The target is a bacterial toxin of the RelE/StbE family, from a toxin-antitoxin addiction module.

Target sequence: MTVVYLESARKQLKRLDNSIRRRILDYMDEVAQLKNPESRGKMLVGKLHGFWRYRVGDYRILCRINDKALVITVIKLGHRSAVYNA

Starting nanobody (VHH): QVQLVESGGGLVQAGGSLRLSCAASGIIFDIILMGWYRQAPGKERELVAGIETVFGSTYYADSVKGRFTISRDNAKNTVYLQMNSLKPEDTAVYYCAALDLFGNEPNYWGQGTQVTVSS

The predicted pose of the binder on its target:
Amino acid sequence: MTVVYLESARKQLKRLDNSIRRRILDYMDEVAQLKNPESRGKMLVGKLHGFWRYRVGDYRILCRINDKALVITVIKLGHRSAVYNA
Amino acid sequence: QVQLVESGGGLVQAGGSLRLSCAASGIIFDIILMGWYRQAPGKERELVAGIETVFGSTYYADSVKGRFTISRDNAKNTVYLQMNSLKPEDTAVYYCAALDLFGNEPNYWGQGTQVTVSS
């Protein structure tokens, strides 16, 4: 499969330290090479088919998988920040 | 921190229409799904409709398909539920809900708005 990053995800990636950005990019490339990319992800609640979530460290990565087009679209990233535990 | 504020509930006769609104505010950039749940007295809360925040993909419970329409105003971070052909069975408190990137189930809830459909 081919990995595509939406503009919002690209902006988020640019703000990351090089090491975590590289880990996320490498992780998504590995997922795209799997026979079943969904096996490493979690489908979103609410029955929105084709939306999957992946985890790299404390980051969560929202994707849309289009099996017919053989494309994984990375929509956005988020950090499970402890700063907002309040 | 995300706050959800519902409006638009009320009393309406069967066959009538209402439009619910849900305005989201606060740190909303991690919200990936918004939608509506409802809870009738003595019943469990049920998902009614949902909308994904980037592509606008929608979901409807079978009981409301063809009658209810969910939509989103991206500029205002507001979600609408247009309810047509209302039935007494639609009587419930309607809750706006949001799912962030980190939860498997909605983590933010509004206070609820009463919808009452009289026969």
């Amino acid at each position: 499969m081919t990995v595509v990053y939406l503009e919002s995800a690209r902006k988020q990636l640019k703000r990351l330290d090089n090491s975590i950005r590289r880990r996320i990019l490498d992780y998504m490339d590995e997922v795209a090479q799997l026979k079943n990319p969904e096996s490493r992800g979690k489908m979103l609640v609410g029955k929105l088919h084709g939306f999957w979530r992946y985890r790299v460290g404390d980051y969560r990565i929202l994707c849309r998988i289009n099996d017919k087009a053989l494309v994984i679209t990375v929509i956005k990233l988020g950090h499970r920040s402890a700063v907002y535990n309040a | 921190q995300v706050q959800l504020v519902e409006s638009g509930g009320g009393l309406v006769q069967a066959g009538g229409s209402l439009r619910l609104s849900c305005a989201a505010s606060g740190i909303i950039f991690d919200i990936i799904l918004m939608g509506w749940y409802r809870q009738a007295p003595g019943k469990e809360r049920e998902l009614v409709a949902g909308i994904e925040t980037v592509f606008g993909s929608t979901y409807y419970a079978d009981s409301v398909k063809g009658r209810f329409t969910i939509s989103r105003d991206n500029a205002k971070n507001t979600v609408y539920l247009q309810m047509n052909s209302l039935k007494p069975e639609d009587t419930a408190v309607y809750y706006c809900a949001a799912l962030d990137l980190f939860g498997n189930e909605p983590n933010y809830w509004g206070q609820g708005t009463q919808v009452t459909v009289s026969s």

The target's site combines hydrophobic residues (L44, L48, F51, L62, I75) with basic ones (K47, R53, R60, R64, K76, R80). Numbering is sequential along each chain. Substituted residues are always the binder's, and their contact partners the target's. Each round starts from the best design so far, the template. All structures and binding changes are computed, not measured.

## Round 1

I27Y+S57E alters I27 in CDR1, which has no lasting contact, and S57 in CDR2, which rests against F51. The pair is predicted to leave the interaction about the same, so the template stays. E57 hydrogen-bonds to H49 and forms a salt bridge with R64, perhaps only offsetting the lost F51 contact. Y27 remains unengaged.

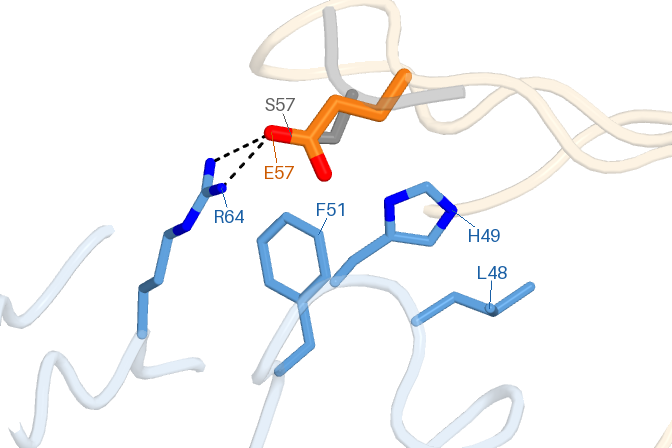
S57E near target H49, F51 and R64, with the old side chain gray, the new one orange and target residues blue. Only one of the repeated predictions is pictured each time, with dashes for its possible hydrogen bonds; the description keeps to bonds found in a majority of the models.

## Round 2

F29D+D30N+V54D+L101I spans all three loops. F29 has a backbone hydrogen bond to K76, D30 grazes K76, V54 touches I75, and L101 contacts R53, R60, L62 and L77. Evaluated computationally, the set helps binding and becomes the template.

D54 keeps I75 and adds a salt bridge to K76, N30 hydrogen-bonds to the H79 backbone, and D29 only brushes K76. I101 retains the backbone bond to R53 and lies against R60, L62 and G78. Charge pairing plausibly contributes, though no substitution is isolated.

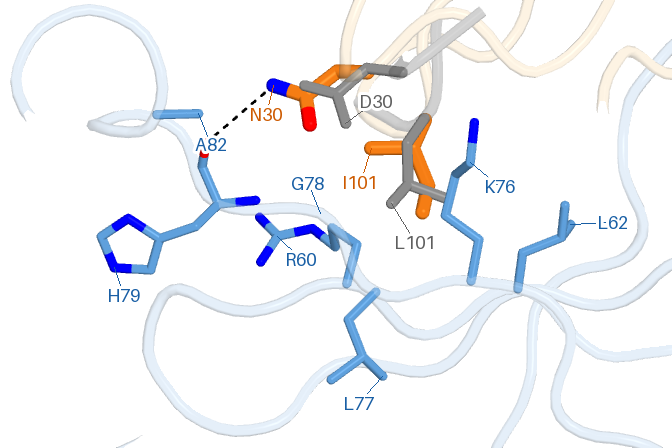
L101I and D30N with target R60, L62, G78 and H79.

## Round 3

F55L+L99Q changes F55 in CDR2, now touching only I75, and L99 in CDR3, which lacks a steady partner. Predicted affinity improves, and both substitutions carry forward. L55 reaches F51, R64 and I75, while Q99 merely skims L44 and V45. The smaller, more flexible leucine may fit this patch better than a ring.

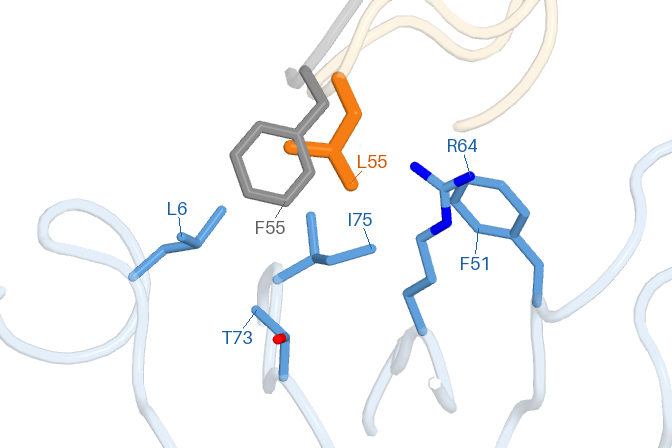
F55L among target F51, R64 and I75.

## Round 4

N30G+E52P+D54L replaces N30, bonded to H79, E52, lying against L48 and F51, and D54, paired with K76. The variant is expected to bind far worse. No reliable complex emerges. Leucine cannot keep the salt bridge, and proline may distort CDR2.

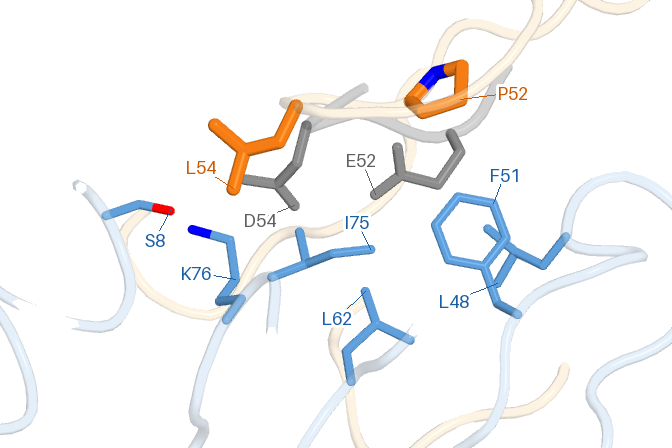
D54L and E52P near target L48, F51 and K76.

## Round 5

L55R+F102I+G103S changes L55, seated on F51, R64 and I75, and the CDR3 pair whose backbones bond to R53. F102 also contacts R60, G78, H79 and R80. The set greatly weakens the predicted interaction. The binder's placement is uncertain, but arginine beside target R64 could be repelled, and isoleucine lacks the ring's broad surface.

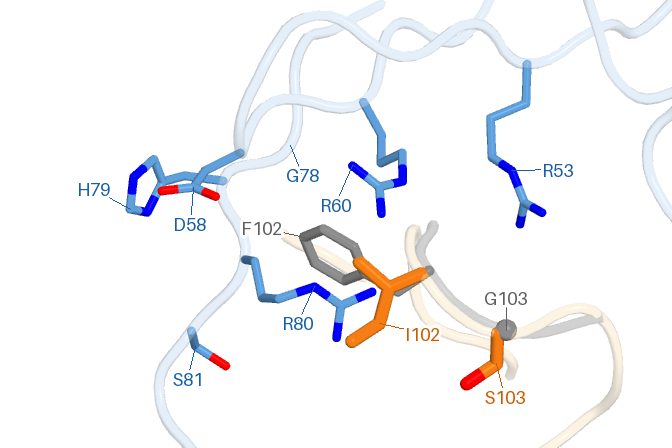
F102I and G103S overlaid on the template's pose, near target R53, R60 and R80.

## Round 6

L55D+F102E puts acids in place of the hydrophobic side chains facing F51 and I75, and R60 and R80, respectively. This badly hurts computed binding. No dependable pose results. Despite the nearby arginines, burying carboxylates probably costs more than their charge recovers.

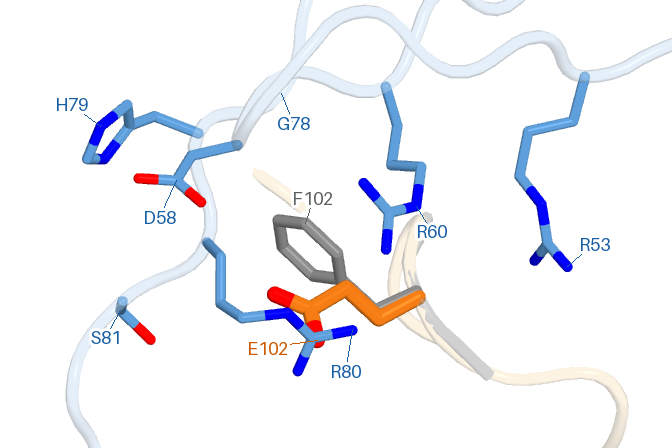
F102E overlaid on the template's pose, beside target R60, H79 and R80.

## Round 7

S57T+F102N alters S57, against F51, and the ring lying along R60 and G78 to R80. Modelled affinity declines. T57 adds L48 contact and a hydrogen bond to R64. N102 bonds to the H79 and R80 backbones but leaves R60 and G78, suggesting that polar bonds do not replace aromatic packing here.

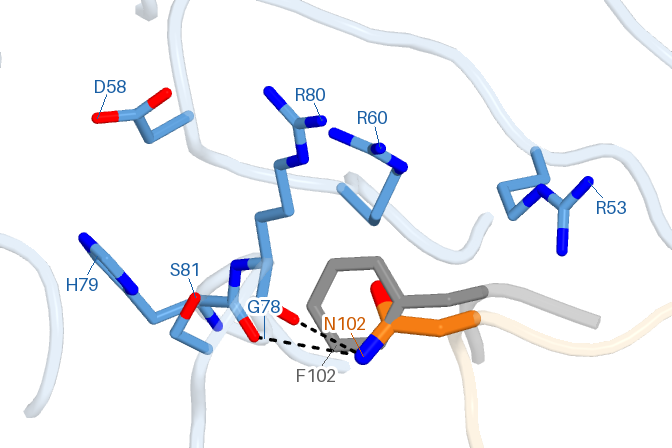
F102N with target R60, H79 and R80.

## Round 8

E52Y+I101T changes E52, on L48 and F51, and I101, on R60, L62 and G78. The variant is predicted to bind much worse. Its contacts cannot be assigned confidently. Tyrosine may crowd its patch, while threonine offers L62 less hydrophobic surface.

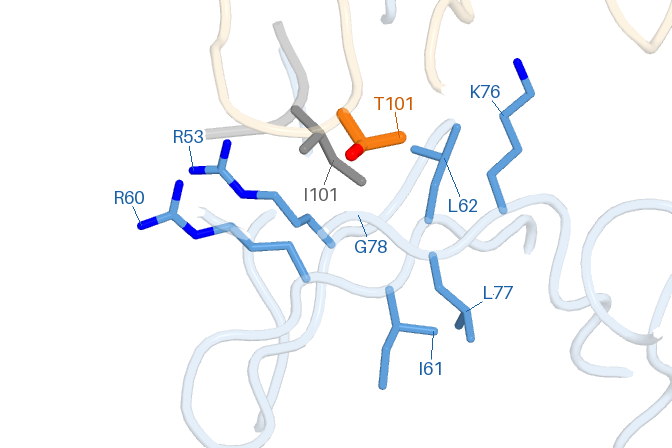
I101T near target R60, L62 and G78.

## Round 9

L33W+E52D+D54P+N104W replaces L33 (on L44 and L48), E52 (on L48 and F51), D54 (paired with K76) and N104 (bonded to R53). Together they weaken the modelled interaction. W33 meets K47 and L48, and W104 meets K42, L44 and R53. That packing apparently cannot offset losing the K76 salt bridge, the R53 hydrogen bond and position 52's reach to L48.

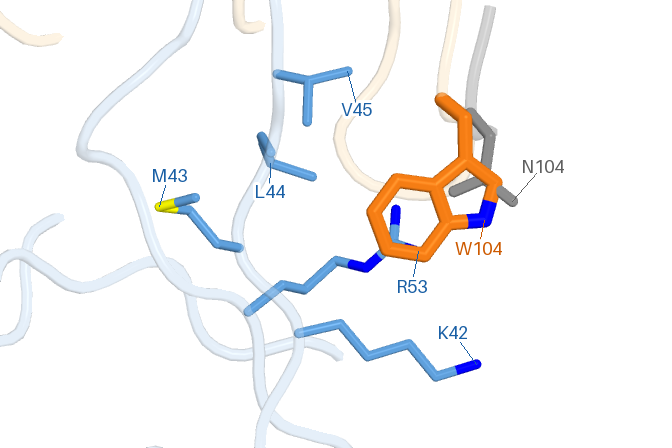
N104W beside target K42, L44 and R53.

## Round 10

I31Y+I32M+D54P+L55D affects I31 and D54, both engaging K76, I32, on L44 and L62, and L55, on the F51 patch. Computed binding suffers severely. No trustworthy complex is found, possibly because CDR2 loses its salt bridge and its hydrophobic leucine together.

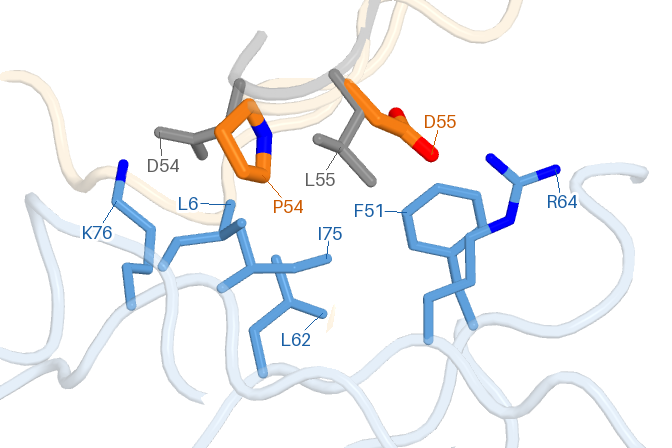
L55D and D54P overlaid on the template's pose, near target F51, I75 and K76.

## Round 11

I31L+N104D changes I31, whose backbone bonds to K76, and N104, which touches V45 and bonds to R53. Predicted affinity holds steady, and the template stays. L31 keeps the backbone bond. D104 forms salt bridges with K42 and R53, whose benefit may be cancelled by the cost of shedding water.

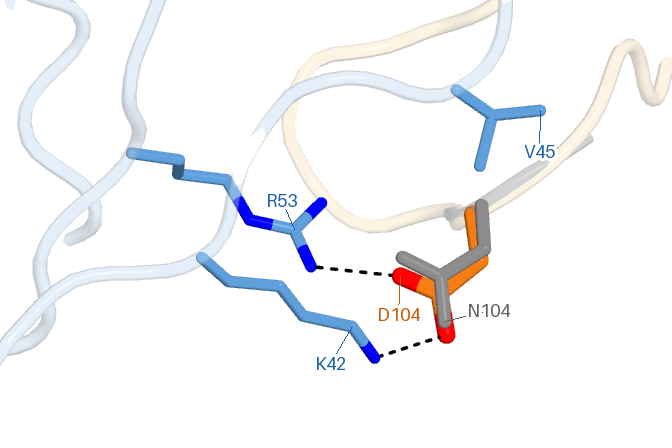
N104D with target K42, V45 and R53.

## Round 12

D29G+D54L+T58I+G103N alters D29 and D54, both engaging K76, T58, grazing L48, and G103, bonded to R53. The variant is expected to bind worse. G29 and I58 preserve their contacts, but L54 touches I75 and K76 without a salt bridge, and N103 loses the backbone bond to R53. Either loss could be responsible.

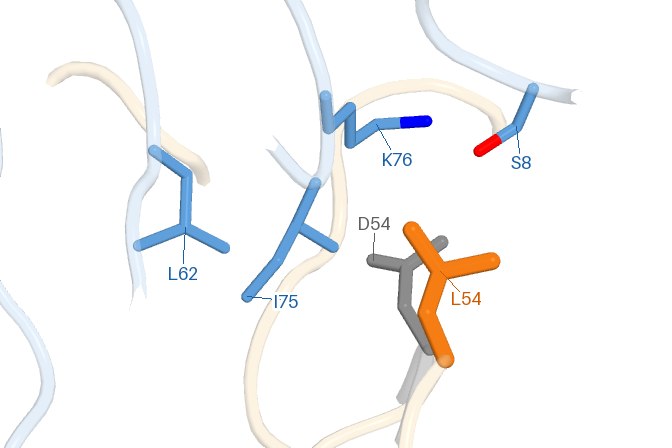
D54L beside target I75 and K76.

## Round 13

F102L+N104Y swaps the ring along R60 and G78 to R80, and the asparagine bonded to R53. The pair sharply weakens the predicted interaction. Both positions still bond to R53, and L102 trades G78 and H79 for V83. Losing the ring may matter, but the contacts hardly explain so large a drop.

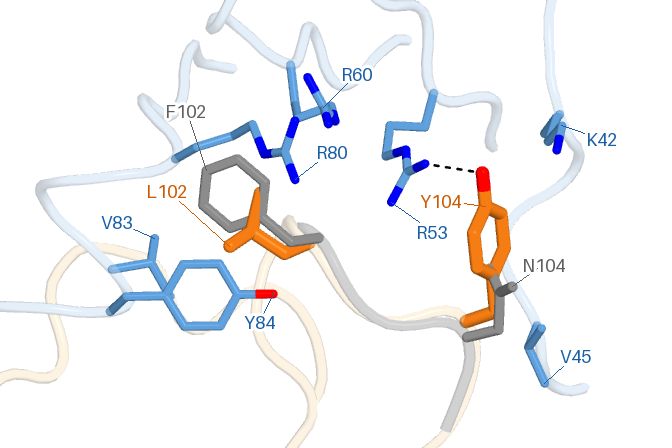
F102L and N104Y with target R53, R60, R80 and V83.

## Round 14

D54R+L55G+F102L replaces the acid paired with K76, the leucine on F51 and I75, and the ring on R60. Modelled binding is badly hurt. The pose is unresolved, though R54 would plausibly repel target K76, and glycine leaves no side chain to pack.

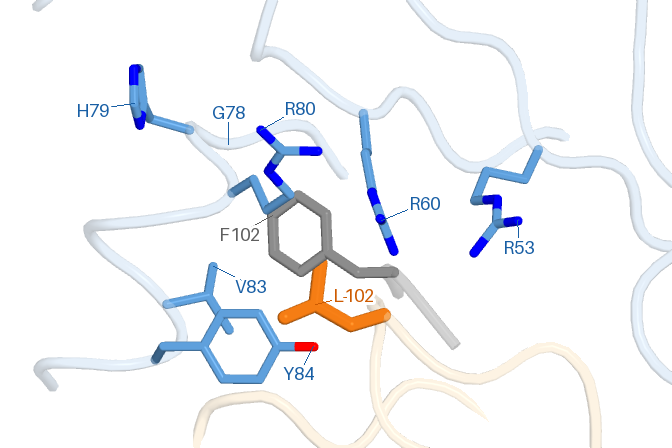
F102L near target R60, H79 and R80.

## Round 15

I31L+L33A+L55I+G103A changes I31 and G103, backbone-bonded to K76 and R53 respectively, L33, on L44 and L48, and L55, on F51, R64 and I75. Computed affinity is about level, so the template is kept. Both backbone bonds survive, while A33 retains only L48 and I55 only I75. Modest nonpolar changes seem tolerable here.

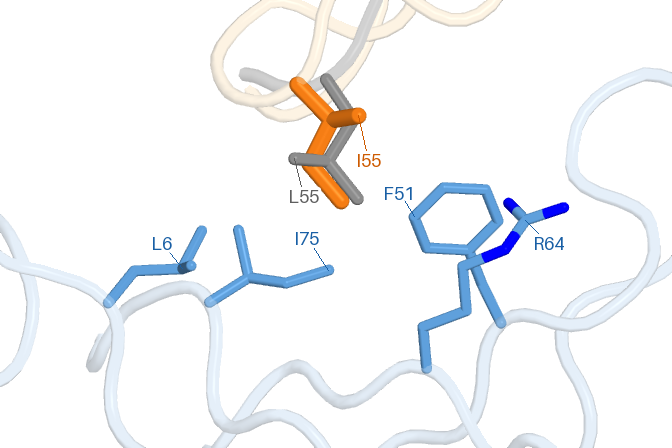
L55I among target F51, R64 and I75.

## Round 16

I31T+L33K+I101L+F102L alters CDR1 contacts with K76, L44 and L48, and CDR3 contacts around R53, R60 and L62. The variant is predicted to bind far worse. No convincing pose is obtained. K33 may be repelled by target K47, compounding the loss of the ring at 102.

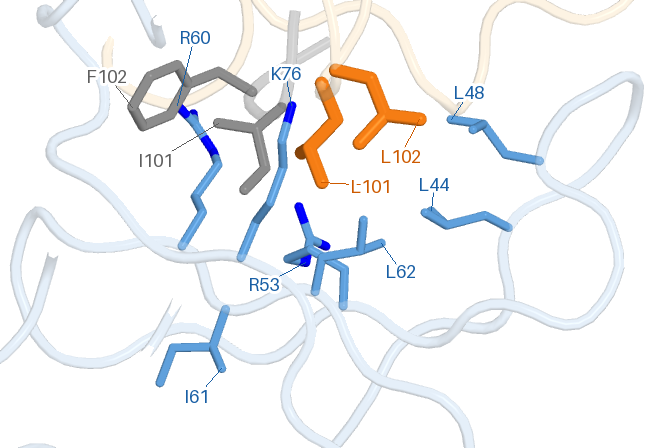
I101L and F102L near target R53, R60 and L62.

## Round 17

L33E+E52I+S57E replaces L33, on L44 and L48, E52, on L48 and F51, and S57, on F51. The combination strengthens the predicted interaction and becomes the template.

E33 forms a salt bridge with K47 while still touching L48, I52 covers L48 and F51, and E57 pairs with R64. Binder D54 also gains a hydrogen bond to target S8. The likely advantage is that acids now face bases and a nonpolar side chain faces the hydrophobic patch. S57E brought no gain alongside I27Y, so its share is uncertain.

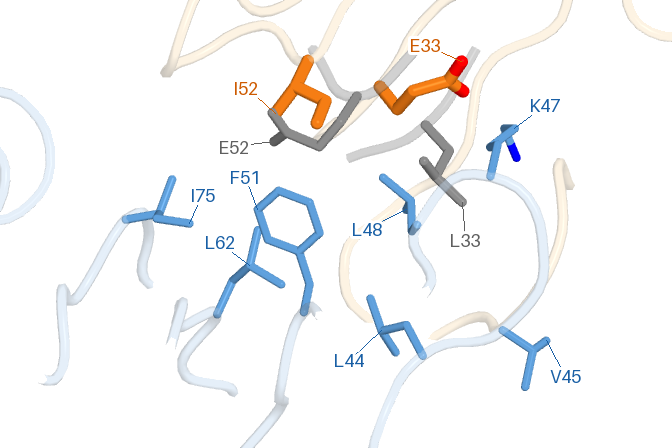
E52I and L33E with target K47, L48 and F51.

## Round 18

I31R+I101L+N104Y+P106T changes I31 (grazing K76), I101 (on R60, L62, L77 and G78), N104 (bonded to R53) and P106 (on K47). This hurts computed binding greatly. Y104 loses the hydrogen bond, L101 loses G78, and T106 scarcely reaches K47. These losses may add up, and R31 brings positive charge near K76.

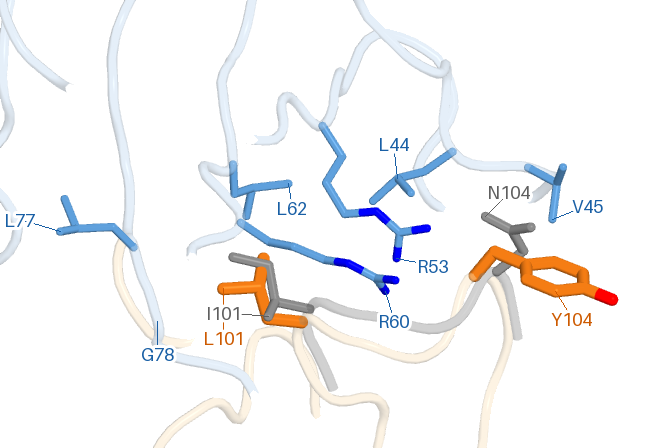
I101L and N104Y beside target R53, R60, L62 and G78.

## Round 19

I31D+L55E+F102W+G103Y alters I31, near K76, L55, on L6, F51 and I75, and F102 and G103, both backbone-bonded to R53. Predicted affinity falls steeply. The binder cannot be placed reliably. Charge at 55 and extra bulk in CDR3 are both plausible causes.

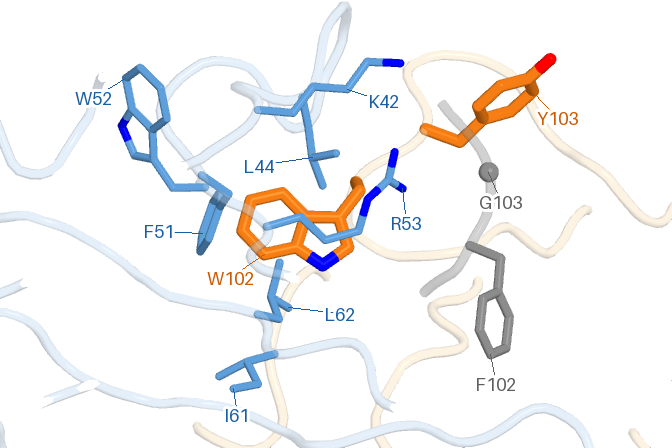
F102W and G103Y overlaid on the template's pose, near target L44, R53 and L62.

## The resulting design

The best design comes from round 17 and carries F29D+D30N+L33E+E52I+V54D+F55L+S57E+L99Q+L101I. It is predicted to bind far better than the start, with a confidently modelled interface.

Final sequence: QVQLVESGGGLVQAGGSLRLSCAASGIIDNIIEMGWYRQAPGKERELVAGIITDLGETYYADSVKGRFTISRDNAKNTVYLQMNSLKPEDTAVYYCAAQDIFGNEPNYWGQGTQVTVSS

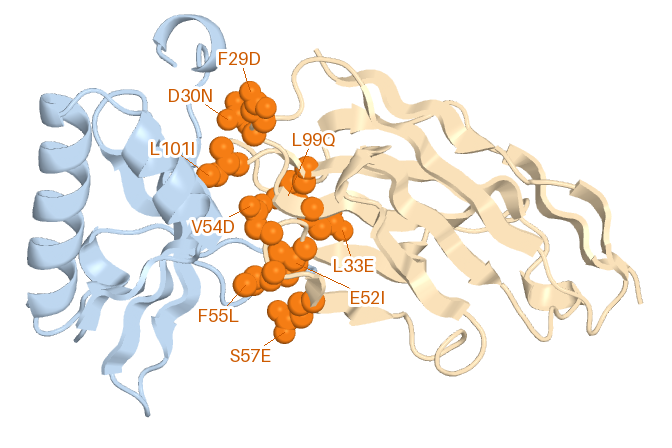
The final complex, target pale blue and binder pale orange, with side chains that differ from the start as orange spheres.

## What the target wants

The predictions favor hydrophobic contacts flanked by well-placed acids, although grouped substitutions leave individual contributions inferred. Binder I52 and L55 cover target L48, F51 and I75, while I32 and I101 meet target L62. Binder E33, D54 and E57 pair with target K47, K76 and R64, and N30 bonds to the H79 backbone.

In CDR3, the predictions favor backbone bonds from 101 to 103 to target R53, phenylalanine at 102 against R60 and R80, glycine or alanine at 103, and asparagine or aspartate at 104. They disfavor variants that replace F102, remove the acid at 54, put charge or glycine at 55, add bulk at 103 or 104, or bring positive charge to this basic surface.